# Side-chain replacements in a minibinder against a bacterial HNH domain-containing protein

Target, a bacterial HNH domain-containing protein: MIKLNRPVCPHPDALARGNYKHPANKEALKAANSDKCMYCESKISQISFAEIEHFKPKDNDKFPHLEFVWENLGYSCQKCNNQKSNKFHNDTPYIDPYHDEPANYFYAAGTWLFVKNGCERADLSIRDIGLNRPELLEKRLEKITEIQKAITACYRTGNVSLRDFALAELRREAETKKEYSFFVKALISAHAV

Starting binder, 63 residues: QREEILEILRAFAHFFPPDIRKAALDFLDNGGDDDIDFDFDDDDEEVREAGRFLRRLLKLMRQ

The two are predicted to dock like this:
């Protein structure tokens, strides 16, 4: 999970008419997230159909008044959306990547997402959204294994200029537009010293 | 230096967009001997950035 910026709603009239799935609004959320799930950072549209996520669930016994509120809408993968379902905790809300800085609540070590300082909100987010589910661990392992191979190749060169050039390119994989950038950044930062 | 550049290219190929990745891996599987121009005519920023990195590596290898 990384800090996100919600774009300006391109089609507010669709929301006013009771349509939260208007393609222009969905495309804006997709583009602002670089096609990544707001929770797990998986790239979505090449593999699957993305969900319009209600951060506060729309179900009748939860937050039906927020169903068409732009500030409650996000871009998520089907697995995070399904795992979260209609769960929510009013006193200990999940970490919202559009309002919270996730780096204040989580840290990455290897493939695993950890809670900072025993934060209950972060712990509930991991458990209820399934942010350490087996398929995410596998996808994260694939990514960080390739990063580690690239780090090793950079440091095995005897040419400092080639090493520094290649390392600069590798740091681009920690950019917010990249898949699993939260975990990649943690791994690269361990070698930056 | 040629071998070190080829090792770096192989380790970075997985990060490239699919078409560039395939071209890079095919080049490596041919022993890096092909005179390949990684000219990807695409407005995609990631494609342009990967192409820039590849061209720089190839320039260093041809020295």
């Amino acid at each position: 999970m990384i800090k996100l910026n919600r774009p300006v709603c391109p089609h507010p009239d669709a929301l006013a008419r009771g349509n939260y799935k208007h393609p222009a609004n969905k495309e804006a959320l997709k583009a602002a997230n670089s096609d990544k799930c707001m929770y797990c950072e998986s790239k979505i549209s090449q593999i699957s159909f993305a969900e319009i996520e209600h951060f506060k669930p729309k179900d009748n016994d939860k937050f039906p008044h927020l169903e068409f509120v732009w500030e409650n809408l996000g871009y998520s993968c089907q697995k995070c959306n399904n795992q979260k379902s209609n769960k929510f905790h009013n006193d200990t809300p999940y970490i919202d990547p559009y309002h919270d800085e996730p780096a204040n609540y989580f840290y990455a070590a290897g493939t695993w997402l950890f809670v900072k300082n025993g934060c209950e909100r972060a712990d509930l987010s991991i458990r209820d959204i399934g942010l350490n589910r087996p398929e995410l661990l596998e996808k994260r392992l694939e990514k960080i294994t390739e990063i580690q191979k690239a780090i090793t190749a950079c440091y095995r060169t005897g040419n400092v200029s080639l090493r520094d050039f290649a390392l600069a390119e590798l740091r681009r994989e920690a950019e917010t537009k990249k898949e699993y950038s939260f975990f990649v950044k943690a791994l690269i930062s361990a070698h930056a010293v | 230096q040629r071998e070190e550049i080829l090792e770096i290219l192989r380790a970075f190929a997985h990060f490239f967009p699919p078409d560039i990745r395939k071209a890079a891996l095919d080049f490596l599987d041919n022993g890096g001997d092909d005179d390949i121009d990684f000219d990807f005519d695409d407005d995609d920023e990631e494609v342009r950035e990967a192409g820039r990195f590849l061209r720089r590596l190839l320039k260093l290898m041809r020295q």

The site is a largely helical surface of the target. Its nonpolar residues include Ile147, Ala150, Ala153, Cys154, Leu162, Phe165, Ala166 and Leu170, with Thr157 and several charged side chains around them. The binder meets it with helices 1 and 3. Below, positions up to 63 belong to the binder and those above 140 to the target.

All structures and binding outcomes are computational predictions, with no laboratory measurement behind them. Each variant is built on the current lead, initially the starting binder, and compared with it.

## The aromatic residues and their flanks

Variant 1 has tyrosine in place of Phe12, leucine in place of Phe15 and isoleucine in place of Glu46. Phe12 rests against the target's Ala150, Cys154, Ala166, Glu169 and Leu170, Phe15 against Glu146, Ile147, Ala150, Leu170 and Glu173, and Glu46 forms a salt bridge with Lys178. In summary, the predicted change is neutral, and the lead stands. Tyr12 keeps the ring's contacts and adds a hydrogen bond to the Ala166 backbone, Leu15 reaches only Glu146 and Ile147, and Ile46 lies against Lys177 and Lys178. Gains and losses may cancel.

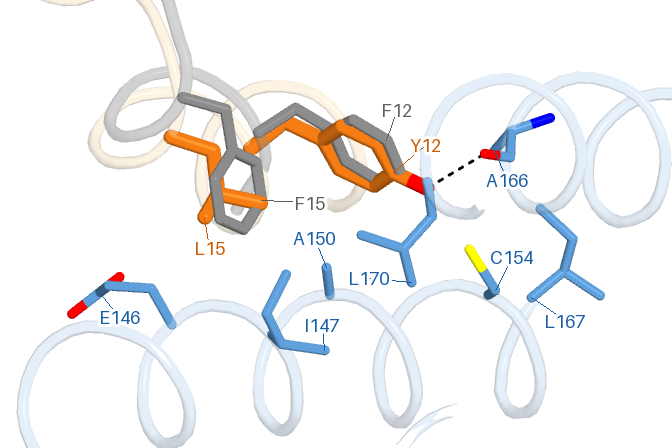
Tyrosine in place of Phe12 and leucine in place of Phe15 near target Ile147, Ala150, Ala166 and Leu170, with old side chains gray, new ones orange and target residues blue. Each close-up shows one of several predicted models, with close polar atoms joined by dashes; only those that persist from model to model count as bonds in the text.

Variant 2 combines leucine in place of Phe15 with methionine in place of Leu57, which touches target Phe165. It is predicted to leave the binder about as able to bind, and is not retained. Leu15 loses Ala150 and Leu170, while Met57 reaches Leu162 as well as Phe165. The longer methionine may offset the missing ring.

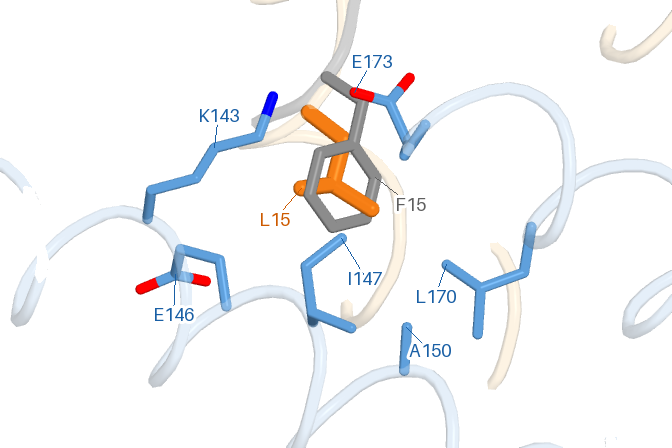
Leucine in place of Phe15, with target Glu146, Ile147, Ala150, Leu170 and Glu173.

Variant 3 has lysine in place of both Glu7, which grazes target Ala153, and Glu45, which pairs with Lys177. With these replacements, the current lead is expected to be matched as a binder, so it stays. Lys7 remains marginal. Lys45 sets a positive charge beside Lys177, and the binder's Glu49 also loses its bridge to that residue. Ion pairs with Lys177 appear to count for little, perhaps because water competes for them.

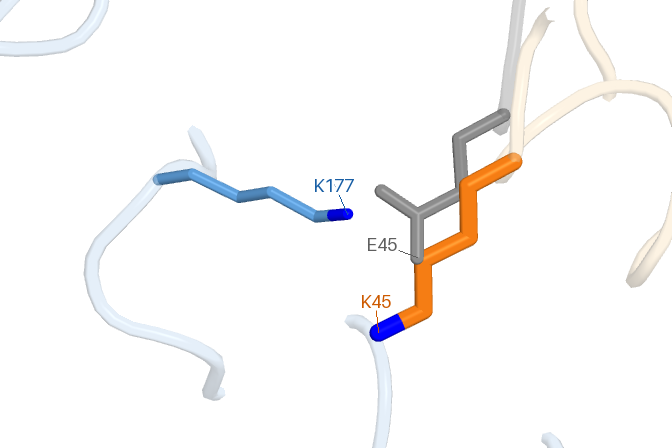
Lysine in place of Glu45, with target Lys177.

## The ends of helix 1 and the Phe165 patch

Variant 4 has threonine in place of Glu4, tyrosine in place of Glu7 and valine in place of Leu57. Glu4 hydrogen-bonds to target Thr157 and the Gly158 backbone, Glu7 skims Ala153, and Leu57 leans on Phe165. Edited this way, the binder is predicted to bind far less strongly, and the variant is dropped. Tyr7 settles on Ala153, but Thr4 touches Thr157 without either hydrogen bond, and Val57 has no stable contact. The binder's Ile5, Ile8 and Ala11 each lose a partner too. Shortening side chains on both helices probably loosens the fit, though no single replacement can be blamed.

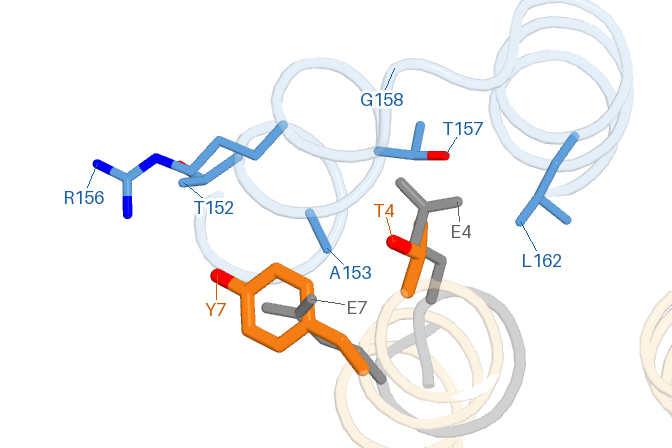
Threonine in place of Glu4 and tyrosine in place of Glu7, with target Ala153, Arg156, Thr157 and Gly158.

Variant 5 has phenylalanine in place of His14, leucine in place of Phe15 and lysine in place of Leu57. His14 touches target Glu146, Phe15 covers the patch around Ile147, and Leu57 meets Phe165. This binder is a far weaker predicted hit than the current lead and is set aside. It cannot be placed reliably on the target, so its contacts are unknown. Since Leu15 is tolerated in two earlier variants, suspicion falls on Phe14, on the charge Lys57 brings to a nonpolar patch, or on the combination.

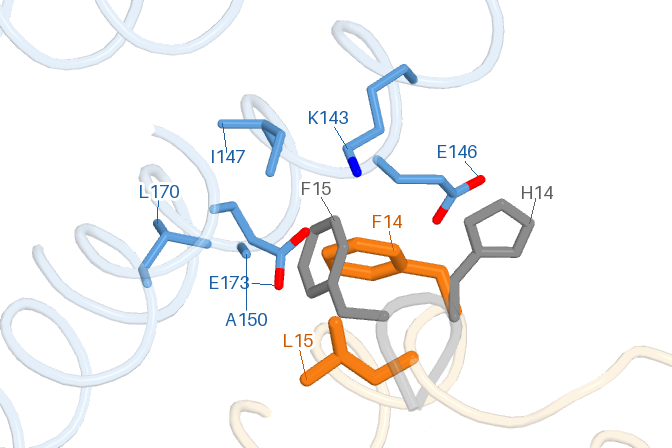
Leucine in place of Phe15 and phenylalanine in place of His14, with target Glu146, Ile147, Ala150 and Leu170.

Variant 6 has aspartate in place of Glu4, the partner of target Thr157 and Gly158, and proline in place of His14, which lies on Glu146. Once these replacements are made, the modelled interaction is strengthened, and this variant becomes the current lead. Asp4 keeps the Thr157 hydrogen bond but not the one to Gly158, and Pro14 still touches Glu146. The contacts do not explain the gain. Either residue may reduce flexibility, but neither is tested alone.

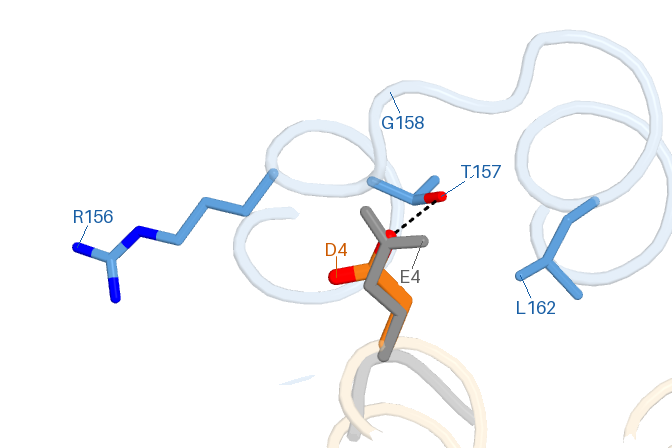
Aspartate in place of Glu4, with target Arg156, Thr157, Gly158 and Leu162.

## Helix 3 and the target's Leu162

Variant 7 has valine in place of Ile5, which touches target Leu162, and glutamate in place of Arg56, which lies along Phe165. The predicted result is a neutral change, and the lead is kept. Both contacts survive, and the binder's Leu60 now meets Phe165. That a charge reversal is tolerated suggests position 56 uses mainly the carbon portion of its side chain.

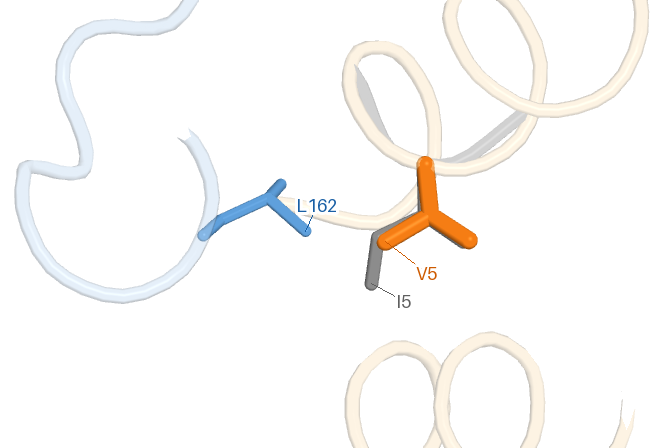
Valine in place of Ile5, with target Leu162.

Variant 8 has aspartate in place of Glu7, now at the fringe of target Ala153 and Arg156, and glutamine in place of Arg56, the neighbour of Phe165. The binder is predicted to remain just as able to bind, so neither replacement is adopted. Asp7 only brushes Ala153, and Gln56 stays on Phe165. Again, a positive charge at position 56 seems unnecessary.

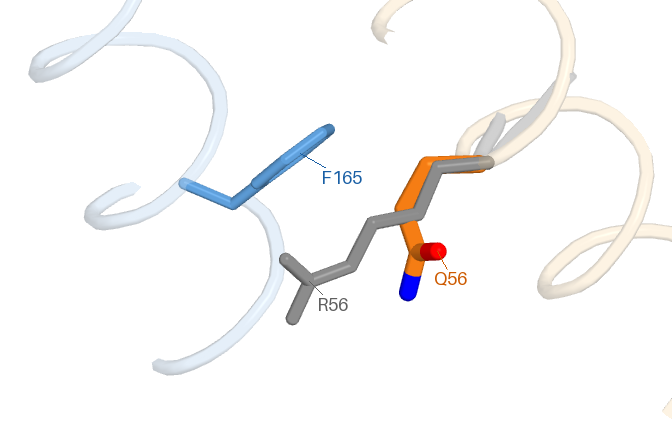
Glutamine in place of Arg56, with target Phe165.

Variant 9 has valine in place of Ile20, glutamine in place of Glu49 and glutamate in place of Arg56. Ile20, in helix 2, has no lasting target contact. Glu49 lies against Arg172 and forms salt bridges with it and Lys177, while Arg56 touches Phe165. With this set, the current lead is expected to be outperformed, and all three replacements are carried forward alongside Asp4 and Pro14.

Val20 stays off the interface and Glu56 stays on Phe165. Gln49 remains against Arg172 and trades its salt bridges for a hydrogen bond to Glu169. The binder's Glu45 loses its bridge to Lys177, and its Glu46 comes near the like-charged Glu175. Gln49 is a plausible source of the gain, since an amide can donate a hydrogen bond to a carboxylate that glutamate would repel, but its effect is not isolated.

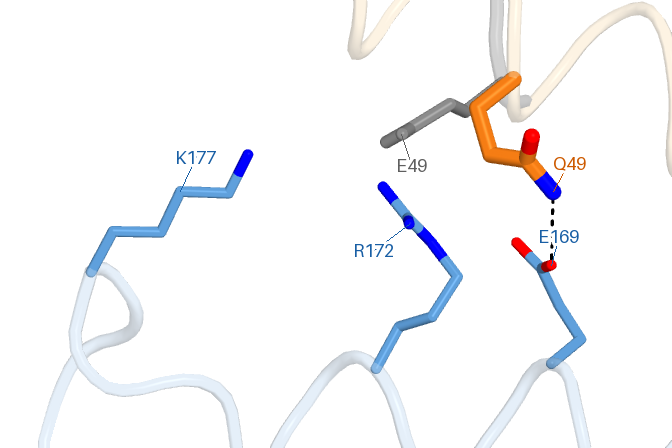
Glutamine in place of Glu49, with target Glu169, Arg172 and Lys177.

Variant 10 has leucine in place of Gln1, valine in place of Ile5 and methionine in place of Leu60. Gln1 has no persistent partner, Ile5 sits on target Leu162, and Leu60 only just reaches it. So edited, the binder is predicted to bind about as strongly, and the lead is unchanged. Leu1 meets Asn159, Val5 holds Leu162, and Met60 spans Leu162 and Phe165. The added contacts may be too peripheral to matter.

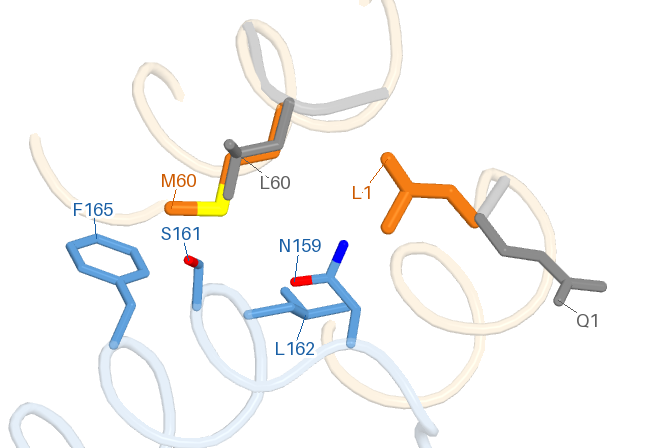
Methionine in place of Leu60 and leucine in place of Gln1, with target Asn159, Leu162 and Phe165.

Variant 11 has leucine in place of the unengaged Gln1 and methionine in place of Leu60, at the margin of target Leu162. It is a comparable predicted hit to the current lead and is not kept. The same new contacts form with Ile5 intact, which argues against Val5 having masked a benefit.

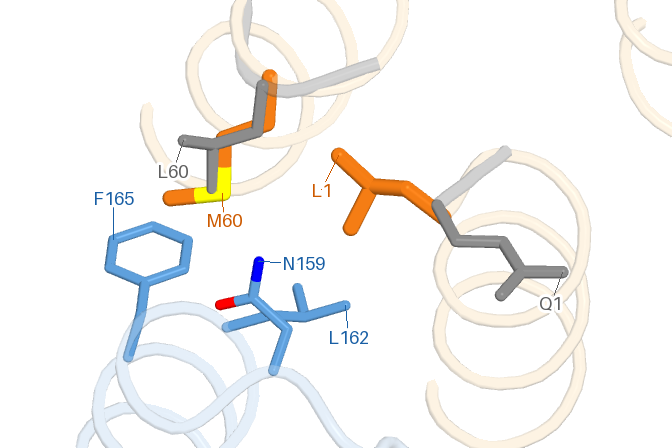
Methionine in place of Leu60 and leucine in place of Gln1, shown with target Asn159, Leu162 and Phe165.

Variant 12 has valine in place of Ile5, which rests on target Leu162, and methionine in place of Leu60, which grazes it. Once both are made, the computed interaction is preserved, and the lead stays. Val5 keeps its contact and Met60 again covers Leu162 and Phe165. This edge seems to accept nonpolar side chains of varying length.

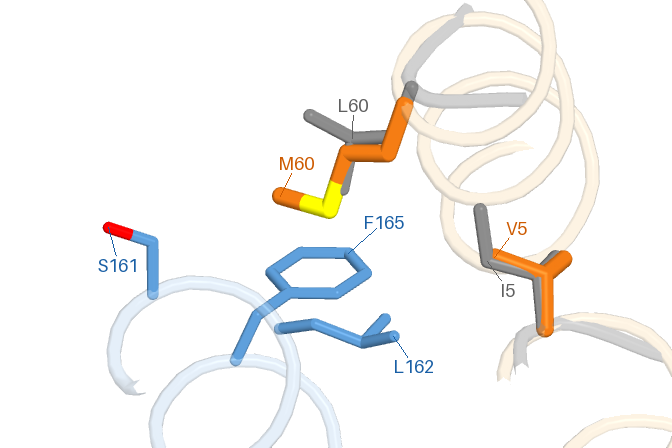
Methionine in place of Leu60 and valine in place of Ile5, with target Ser161, Leu162 and Phe165.

## The Phe12 pocket and the periphery

Variant 13 has valine in place of Phe12, which sits among target Ala150, Cys154, Ala166, Glu169 and Leu170, and alanine in place of Pro14, which touches Glu146. The prediction amounts to a large setback, and the variant is discarded. Ala14 keeps its contact, but Val12 scarcely reaches Ala150 and Glu169. The binder's Phe15 loses Ala150 and picks up Lys143. An underfilled pocket is the likely cause, although losing the proline may contribute.

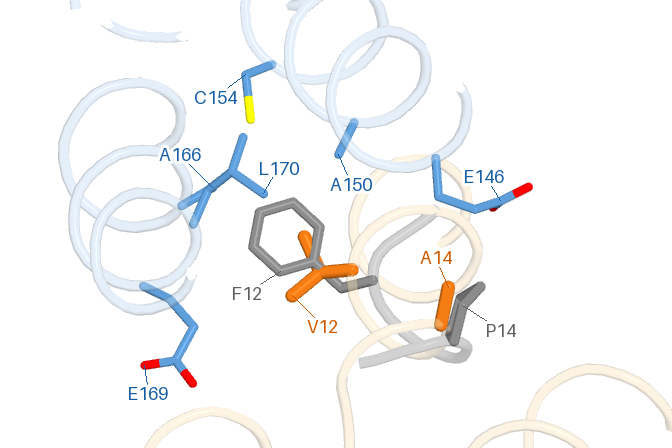
Valine in place of Phe12 and alanine in place of Pro14, with target Glu146, Ala150, Cys154, Ala166 and Leu170.

Variant 14 has glutamine in place of Glu7, isoleucine in place of Phe12 and asparagine in place of Glu56. In the current lead, Glu7 forms a salt bridge with target Arg156, Phe12 fills its pocket, and Glu56 touches Phe165. The variant is predicted to be less able to bind and is not adopted. Gln7 loses the bridge, Ile12 retains only Ala166, and Asn56 stays on Phe165. The binder's Pro14 leaves Glu146, and Phe15 again exchanges Ala150 for Lys143. Hydrophobicity without the reach of a ring appears insufficient at position 12, though the lost bridge may also matter.

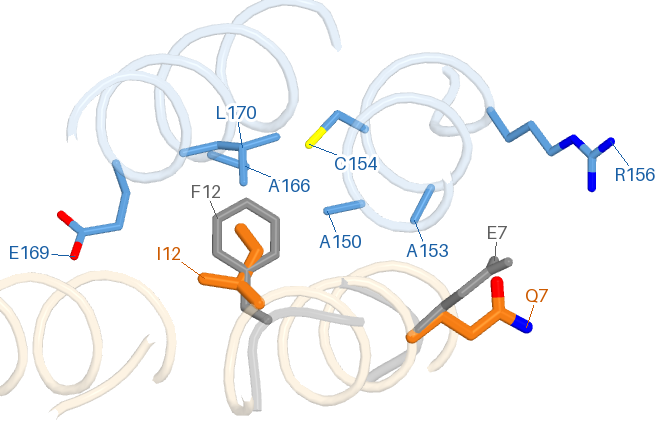
Isoleucine in place of Phe12 and glutamine in place of Glu7, with target Ala150, Ala153, Arg156, Ala166 and Leu170.

Variant 15 has leucine in place of Gln1, serine in place of Ala50 and valine in place of Gly51, none of which engages the target consistently. The current lead is expected to be matched, and remains in place. Leu1 meets Asn159, Ser50 brushes Arg172, and Val51 makes no stable contact. The binder's Gln49 loses its hydrogen bond to Glu169 without evident cost, so that bond alone may not explain the gain in variant 9.

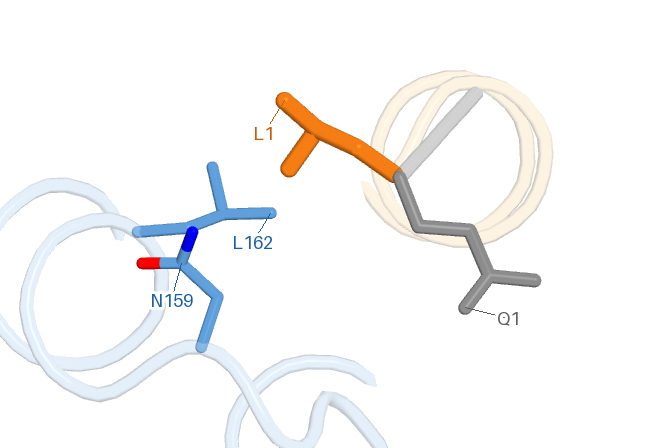
Leucine in place of Gln1, with target Asn159 and Leu162.

Variant 16 has leucine in place of Gln1 and glutamate in place of Asp26 in helix 2, both without a regular target partner. Edited thus, the binder is predicted to bind just as strongly, and the lead is retained. Glu26 stays out of contact, while Leu1 again touches Asn159. A leucine against a polar side chain probably buries little useful surface.

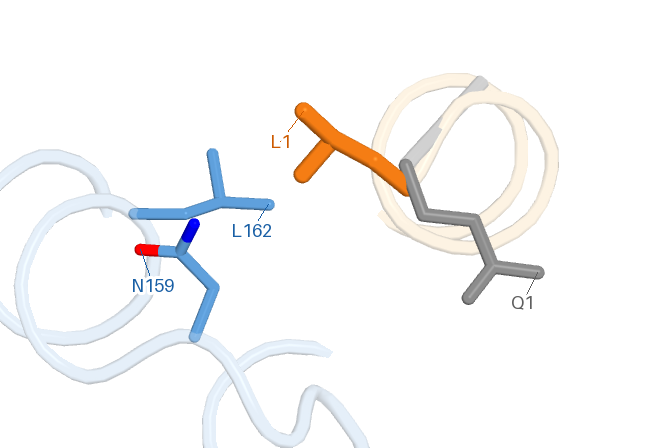
Leucine in place of Gln1, shown beside target Asn159 and Leu162.

Variant 17 has asparagine in place of Phe12, methionine in place of Phe15 and proline in place of Glu56. The two rings cover the target surface around Ala150 and Leu170, and Glu56 touches Phe165. This binder is a far weaker predicted hit than the current lead and is dropped. Asn12 only skims Ala150, Met15 keeps Ile147, Leu170 and Glu173 but loses Glu146 and Ala150, and Pro56 still meets Phe165. A small polar residue probably suits the pocket poorly, and proline may also distort helix 3.

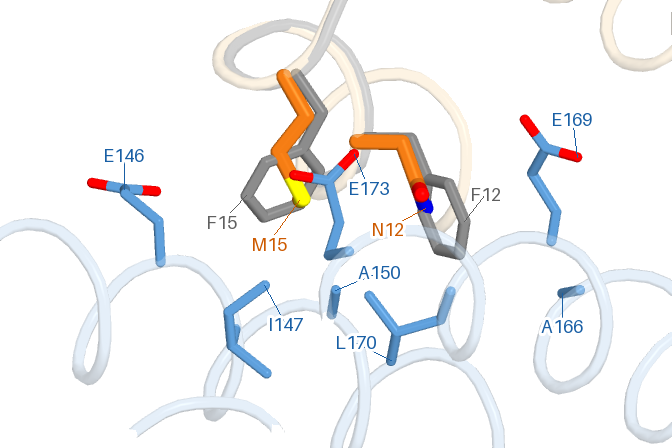
Methionine in place of Phe15 and asparagine in place of Phe12, with target Ile147, Ala150, Ala166, Leu170 and Glu173.

## The overall lead and the surface it binds

The best design is variant 9, carrying Asp4, Pro14, Val20, Gln49 and Glu56. It is predicted to bind far better than the starting binder, and its interface is modelled with confidence.

Its sequence: QREDILEILRAFAPFFPPDVRKAALDFLDNGGDDDIDFDFDDDDEEVRQAGRFLRELLKLMRQ

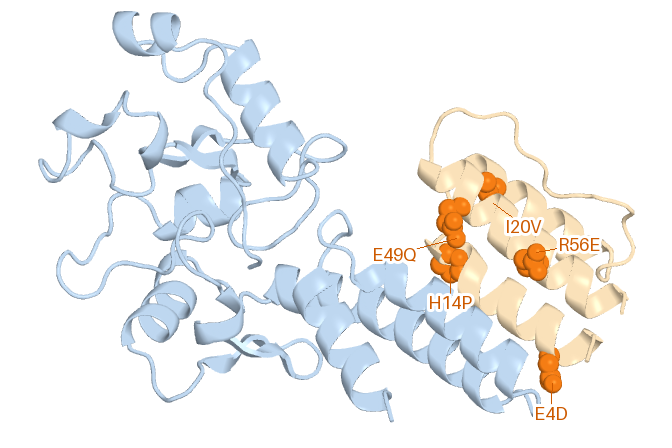
The whole complex, with the target pale blue, the binder pale orange and side chains that differ from the start as orange spheres.

The predictions favor a nonpolar core led by an aromatic ring at binder position 12, in the pocket around target Ala150, Cys154, Ala166 and Leu170. Phenylalanine or tyrosine fits there, whereas every variant with valine, isoleucine or asparagine fares worse. Binder Ile8, Ala11 and Phe53, never varied, extend this core, and Phe15 can give way to leucine in some combinations. Against target Phe165, leucine or methionine suits position 57, while valine and lysine appear only in much weaker predicted binders.

At the rim, the predictions favor a hydrogen-bond partner for target Thr157 at position 4, with aspartate there accompanied by proline at 14. They also favor glutamine at 49, beside Glu169 and Arg172, introduced together with Val20 and Glu56. Position 56 accepts either charge, and neither salt bridges to Lys177 nor extra contacts from positions 1 and 60 show a clear benefit. The changes to avoid are those that empty the position 12 pocket or pull position 57 away from Phe165.